# Recognition of a Variovorax NUDIX hydrolase by a nanobody

The surface this nanobody covers on a NUDIX hydrolase from Variovorax combines a largely nonpolar patch of β-strands, an acidic loop and a stretch near the C-terminus. All structures and outcomes below are computed rather than measured, with changes in binding reflecting how a structure prediction model rates each mutant's interface.

Target sequence: MSISDDTWPFSDAPNVACFTVRSIMNEAAPILLVFHDEDDGAWQMLPGGGADASEAMIVGLKQLVQLDETLVELANLPLGWFARREDKNSPWISRPRAEFPAD

Starting nanobody: EVQLVESGGGLVKPGGSLRLSCAASGFTFSSFIFAWFRQAPGKEREFVSAISPGGDTGYADSVKGRFTISRDNAKNSLYLQMNSLRAEDTAVYYCAAKQFYPVPHPTVYWGQGTLVTVSS

Here is the predicted structure of the unmutated complex.
């Protein structure tokens, strides 16, 4: 099974905007927390422990999938849900956004 | 108390230019991602462009090279310079302010929209 333009598993177009951080894009930090936001339909791809807004970047969804192909496991993550994992070798666990810890 | 107010929309011929503005109040402007979205009649709202607090920009492929987003933190204002306009750019354009990292959702604030019509 390959991840190519012919086998794109997301309902979103490959160029849909995703919000991420420089540490993921430039410093190989692992993607540990993903939001599929209901309000604007966008994806957020985060290193898990919190991020400074000054580090925010905007990239296409395909660009992030090429960086971490495990994101294809989240192709069916519904709007208003998040997914998290302990490290890049751990399975994704998905929940509704309302269950995300508020603090 | 949070307000985003768009302006600068109008009727323009193909190939023309417009500059949209978004005035923001009621929050700390410099800590938010700002974005432009647009919604054409009968279509879902779509991403146009975003700018991070650090000044990084992103564009939808359909507008890249023609549109330029900018922000002026001193004036609490967001801008979209739209050049080489095409009929498919016709839409209501919305300014949005988004808290980015893991804060309680929902934290996207929307303006009321400004209409851009590109027609011969």
């Amino acid at each position: 099974m390959s991840i190519s333009d012919d086998t794109w598993p997301f309902s979103d177009a490959p160029n849909v905007a995703c919000f991420t951080v420089r540490s993921i894009m430039n410093e190989a930090a692992p993607i540990l927390l993903v939001f599929h936001d209901e309000d604007d339909g966008a994806w957020q791809m985060l290193p898990g422990g919190g991020a400074d807004a000054s580090e925010a970047m905007i990239v296409g969804l395909k660009q992030l999938v090429q960086l971490d192909e495990t994101l294809v496991e989240l192709a069916n993550l519904p709007l208003g849900w998040f997914a998290r994992r302990e490290d890049k070798n751990s399975p994704w666990i998905s929940r509704p956004r309302a269950e995300f810890p508020a603090d | 108390e949070v307000q985003l107010v768009e302006s600068g929309g109008g009727l323009v011929k193909p190939g023309g230019s417009l500059r949209l503005s978004c005035a923001a109040s009621g929050f700390t402007f410099s800590s938010f991602i700002f974005a432009w979205f647009r919604q054409a009649p009968g279509k879902e709202r779509e991403f146009v462009s975003a700018i991070s607090p650090g000044g990084d920009t992103g564009y939808a492929d359909s507008v890249k090279g023609r549109f330029t987003i900018s922000r002026d933190n001193a004036k609490n204002s967001l801008y979209l310079q739209m050049n080489s306009l095409r009929a498919e750019d016709t839409a209501v354009y919305y300014c949005a302010a988004k808290q980015f990292y893991p804060v309680p959702h929902p934290t996207v604030y929307w303006g009321q929209g400004t209409l851009v019509t590109v027609s011969s």

Residues are numbered sequentially along each chain, not by an antibody scheme. Every mutation is in the binder, and each mutant is compared with the parent sequence, meaning the best design so far.

## 1. S52F and D56W

In CDR2, binder S52 rests against target A56 and hydrogen-bonds to its backbone, while binder D56 forms a salt bridge with target R22. After S52F and D56W, predicted binding deteriorates, and the parent sequence stays.

The model cannot place this mutant reliably. Lost polar contacts and crowding by two aromatic side chains are both plausible causes, and neither mutation can be singled out.

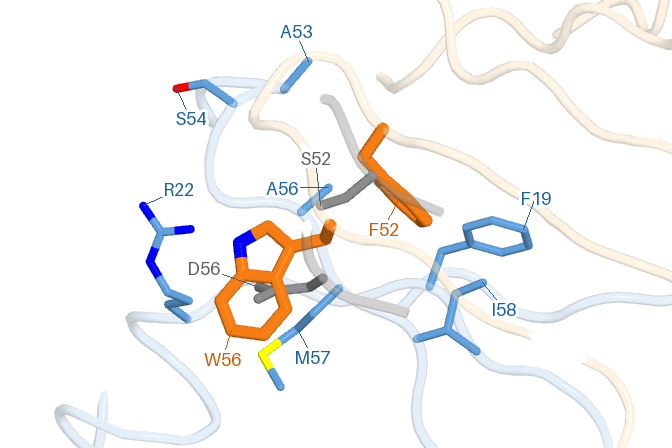
S52F and D56W near target R22, A56 and I58, with old side chains in gray, new ones in orange and target residues in blue. Dashes in these pictures mark polar contacts in a single prediction; the text counts only contacts that most of the models share.

## 2. A50S and Y101V

Binder A50, in CDR2, lies against target F19 and I58, while Y101, in CDR3, only grazes target Q44, L46 and A51. The model estimates that A50S with Y101V diminishes binding, so neither is kept.

No dependable pose emerges. Serine may put an unsatisfied hydroxyl on a nonpolar surface, or the β-branched valine may restrict the loop.

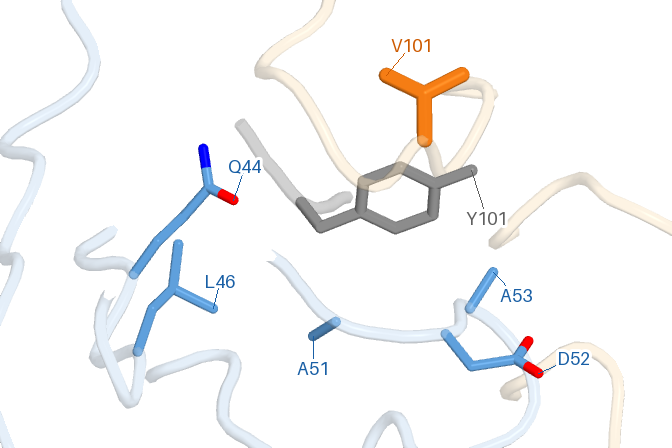
Y101V, with the mutant laid onto the parent's pose, near target Q44, L46 and A51.

## 3. A50F

A50F alone adds a phenyl ring to the binder methyl group that meets target F19 and I58. Against the parent sequence, this mutant loses on predicted affinity and is set aside.

Its binding geometry is uncertain, but the likely difficulty is size. Phenylalanine suits the chemistry of the patch, yet may hold the two surfaces apart where alanine lets them meet.

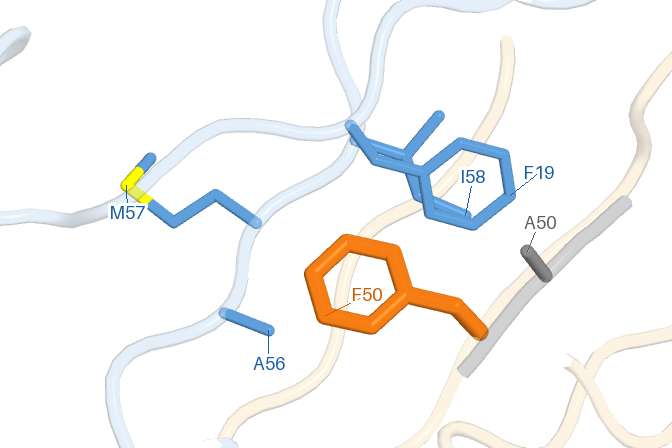
A50F near target F19, A56, M57 and I58.

## 4. Y101G

Consider Y101G, which removes the CDR3 side chain that brushes target Q44, L46 and A51. It improves predicted binding greatly, and the mutant becomes the parent sequence.

The backbone of binder G101 now hydrogen-bonds to target Q44. Glycine takes little room and allows backbone angles that other residues disfavor, so it probably lets the loop settle closer to the target.

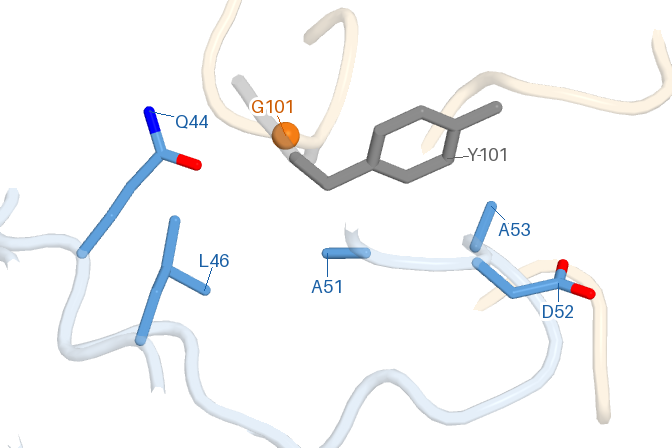
Y101G near target Q44, L46 and A51.

## 5. F100T

Binder F100, in CDR3, nestles among target F19, V21, L46, A51, D52, A53 and A56. Modelled binding deteriorates sharply after F100T, so phenylalanine stays.

The mutant has no trustworthy pose. Threonine is short, branched and partly polar, and presumably leaves this mostly hydrophobic pocket unfilled.

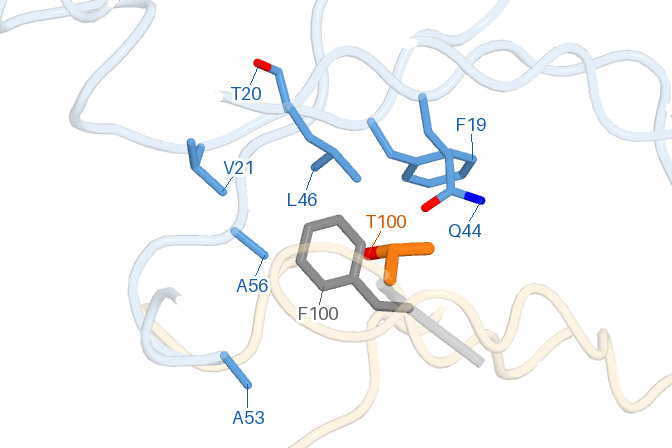
F100T among target F19, V21, L46 and A56.

## 6. P106Y

P106Y replaces a CDR3 proline that leans on target R97. The model estimates essentially no change in binding, and the parent sequence is retained.

Binder Y106 still meets target R97, and also contacts target D37 and hydrogen-bonds to target D40. The added contacts do not explain the tie, although losing proline's rigidity could offset them.

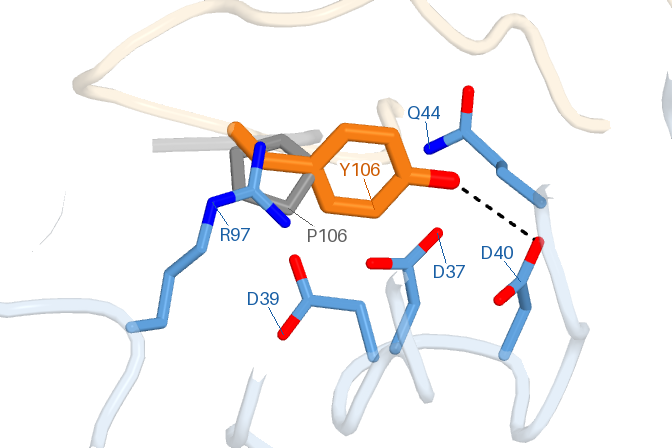
P106Y near target D37, D40 and R97.

## 7. I33K

Binder I33, in CDR1, sits against target F19. Compared with the parent sequence, the I33K mutant loses heavily on predicted affinity and is dropped.

The model finds no convincing arrangement for the complex. A likely reason is that lysine gives up a compact hydrophobic contact and brings a charge that is costly to remove from water.

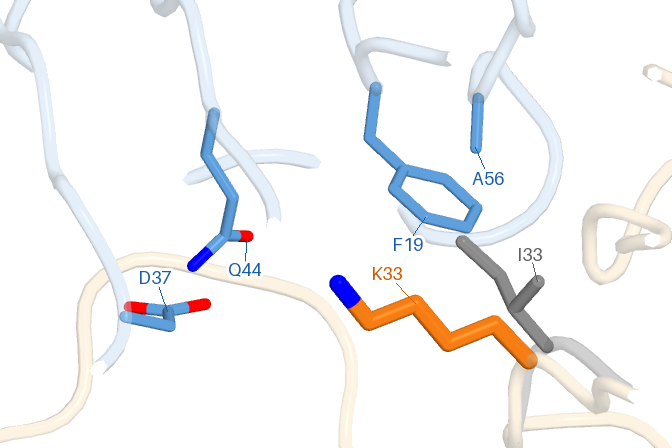
I33K near target F19, D37, Q44 and A56.

## 8. F100M

Consider F100M, which exchanges the binder ring lodged among target F19, V21, L46 and their neighbors for a flexible thioether. It leaves predicted binding about the same and is not carried forward.

Binder M100 contacts target F19, T20, A51 and A56. Read alongside F100T, this suggests that the pocket needs nonpolar bulk and reach more than aromaticity itself.

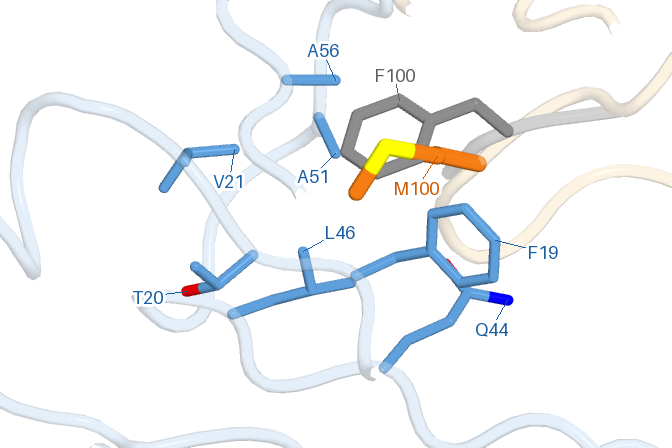
F100M among target F19, T20, A51 and A56.

## 9. P104S

Binder P104, in CDR3, rests on target A102 near the end of the target chain. Computed binding after P104S remains comparable, and proline is retained.

Binder S104 only skims target R97, F100, P101 and A102. The proline's contact therefore seems to contribute little.

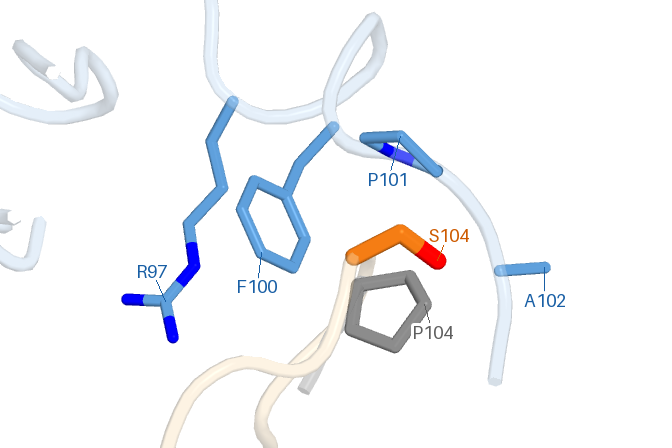
P104S near target R97, F100, P101 and A102.

## 10. S52W and V108R

Binder S52 touches target A56. Binder V108, in CDR3, lies against target D39 and D40 and hydrogen-bonds to the former through its own backbone. The model estimates that S52W with V108R greatly diminishes binding, and both are discarded.

The mutant cannot be positioned with confidence. Arginine might seem suited to the acidic loop, but any benefit could be masked by tryptophan crowding the CDR2 contact. Either residue may be too large.

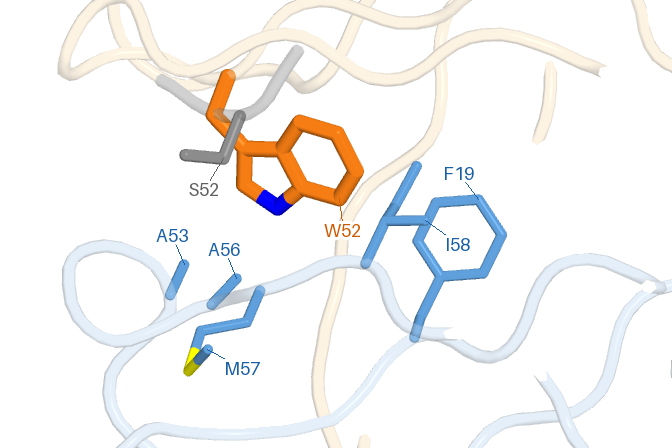
S52W near target F19, A56 and I58.

## 11. S31Q and G101S

Binder S31, in CDR1, scarcely reaches target A53, while binder G101 makes its backbone hydrogen bond to target Q44. The mutant carrying S31Q and G101S loses on predicted affinity, so the parent sequence stands.

Binder Q31 remains marginal, and S101 loses the hydrogen bond, only brushing target Q44 and L46. Binder P102 leaves target F35 and F100, although binder P104 picks up the latter, and binder V108 loses its bond to target D39. These shifts across CDR3 point toward G101S, though it is not tested alone.

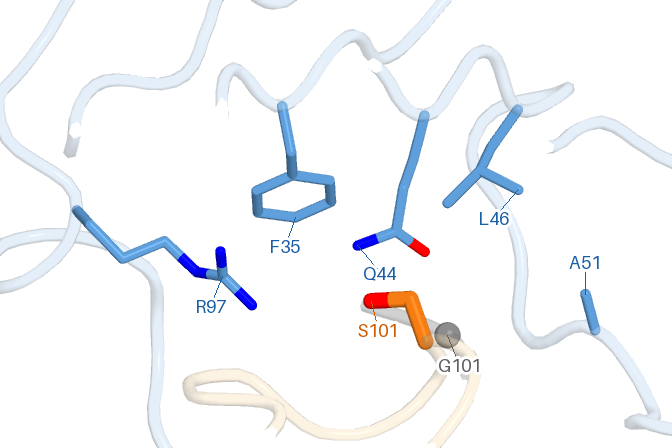
G101S near target F35, Q44 and L46.

## 12. H105G and V108T

Consider H105G and V108T, which replace a CDR3 histidine with no lasting target contact and the valine beside target D39 and D40. Together they improve predicted binding, and both enter the parent sequence.

Binder T108 rests on target D40 and hydrogen-bonds to it, while G105 also lacks a stable contact. Threonine keeps valine's shape but offers a hydroxyl, which plausibly suits the acidic loop. Glycine may help separately by relaxing CDR3.

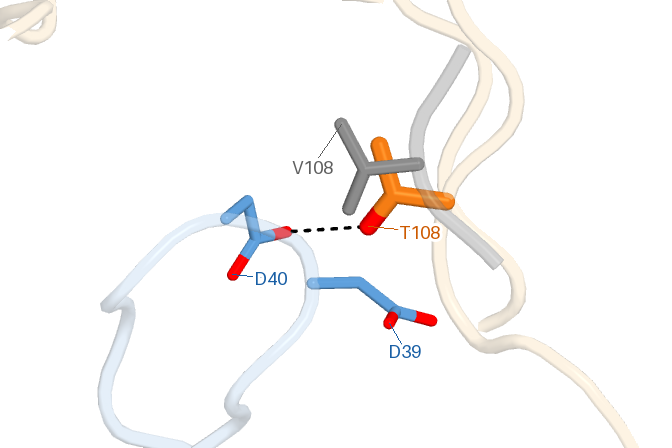
V108T beside target D39 and D40.

## 13. F34M

Binder F34, in CDR1, makes no persistent contact with the target. Predicted binding after F34M remains comparable, and the mutation is not adopted.

Methionine likewise stays out of the interface. Binder K98 loses its packing against target D40, apparently at little cost.

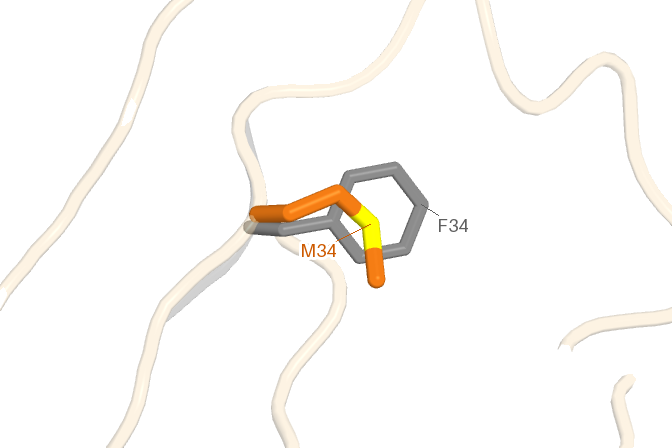
F34M, with no target residue close enough to be drawn.

## 14. S52V and P102F

Binder S52 touches target A56 and hydrogen-bonds to its backbone, while P102, in CDR3, lies on target L33, F35 and F100. The model estimates that S52V with P102F boosts binding, and this mutant becomes the parent sequence.

Binder V52 gives up the hydrogen bond but contacts target F19, A56 and I58. Binder F102 spans target F35, R97, F100 and A102, and the backbone of binder G105 now bonds to target R97. Binder I33, D56 and D61 lose their packing against target A56, M57 and N15, respectively. Better nonpolar coverage probably outweighs these losses, though each mutation's share is unknown.

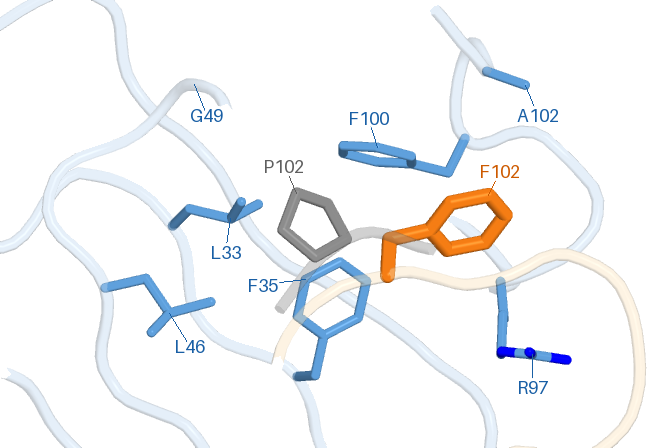
P102F among target F35, R97, F100 and A102.

## 15. G101V and T108D

Binder G101 hydrogen-bonds to target Q44, and binder T108 now bonds to both target D39 and D40. Against the parent sequence, the mutant with G101V and T108D loses by a wide margin on predicted affinity and is rejected.

Binder V101 lacks the backbone bond, and neighboring binder F100 loses contact with target A51 and D52. Binder D108 places a negative charge beside target D39 and D40. Loop displacement and electrostatic repulsion may both contribute.

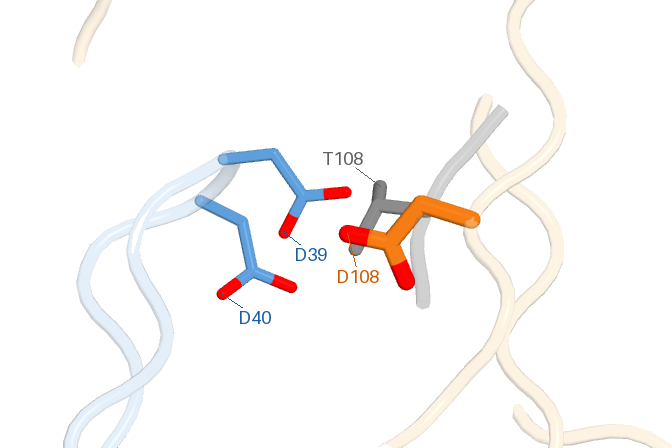
T108D beside target D39 and D40.

## 16. F102Y and T108E

Consider F102Y and T108E, which alter the binder ring lying on target F35, R97, F100 and A102 and the threonine at the acidic loop. The pair worsens predicted binding and is not kept.

Binder Y102 no longer contacts target A102. Binder E108 hydrogen-bonds to the backbone of target D40, but its charge sits near target D37, D39 and D40. The backbone bonds from binder G105 to target R97 and from binder T107 to target D39 disappear, as does the packing of binder K98 on target D40. Repulsion is again a reasonable inference, though tyrosine may share responsibility.

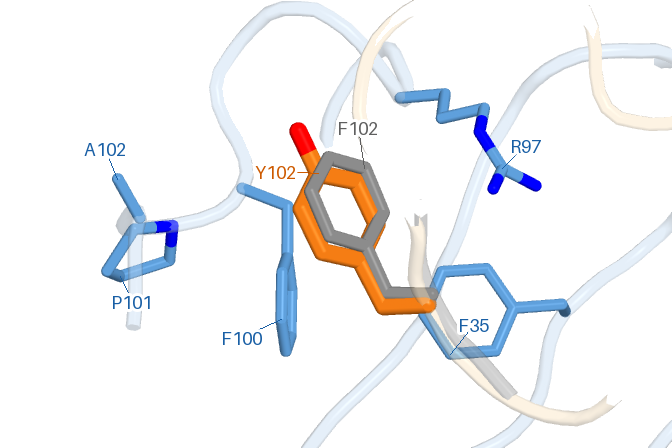
F102Y among target F35, R97, F100 and A102.

## 17. G58Y

Binder G58, in CDR2, makes only glancing contact with target I58. After G58Y, predicted binding deteriorates markedly, and glycine stays.

Binder Y58 contacts target M57 and I58 and hydrogen-bonds to the backbone of target A56. However, binder A50 and V52 both lose target F19, and V52 also loses target I58. The tyrosine seems to act as a wedge, gaining its own contacts at the expense of more valuable ones.

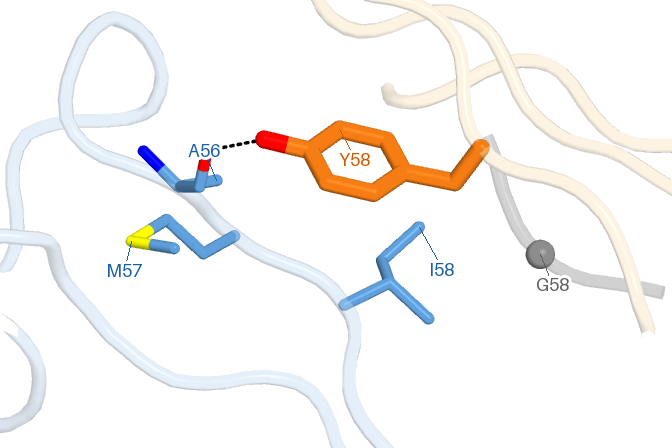
G58Y near target A56, M57 and I58.

## What the target asks of a binder

The best design overall is mutant 14, which carries S52V, Y101G, P102F, H105G and V108T. It is predicted to bind far better than the starting nanobody, and its interface is modelled with confidence.

Final sequence: EVQLVESGGGLVKPGGSLRLSCAASGFTFSSFIFAWFRQAPGKEREFVSAIVPGGDTGYADSVKGRFTISRDNAKNSLYLQMNSLRAEDTAVYYCAAKQFGFVPGPTTYWGQGTLVTVSS

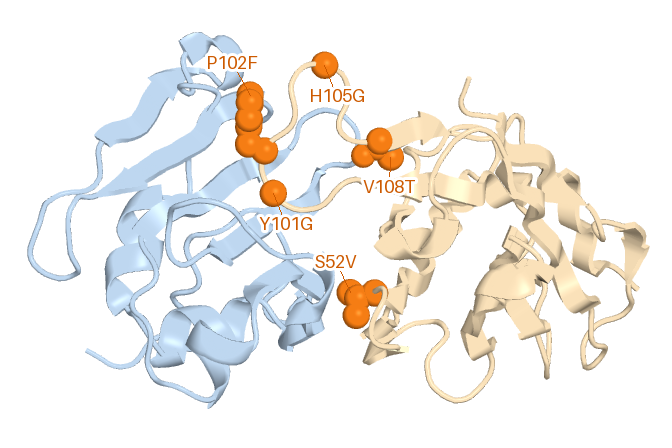
The whole final complex, with the target in pale blue, the binder in pale orange and side chains that differ from the start as orange spheres.

The predictions favor a close hydrophobic fit around target F19, supplied by binder I33, A50, V52 and F100. Binder position 100 calls for a large nonpolar side chain, with methionine about as suitable as phenylalanine, whereas positions 50, 52 and 58 fare best when compact. Glycine is favored at binder position 101, where the backbone meets target Q44. Beyond it, binder F102 covers target F35 and the C-terminal stretch, while the backbones of binder V103 and G105 engage target R97.

At the acidic loop, the favored design uses binder K98 for salt bridges to target D37 and D40, and a neutral hydrogen-bonding threonine at binder position 108. The support for binder V52, F102, G105 and T108 comes from paired mutations only.

Within the binder, the predictions argue against lysine at 33, a short polar residue at 100 and aromatic bulk at 50 or 58. With less certainty, because the mutations come in pairs, they also discourage large rings at 52, serine or valine at 101 and a negative charge at 108.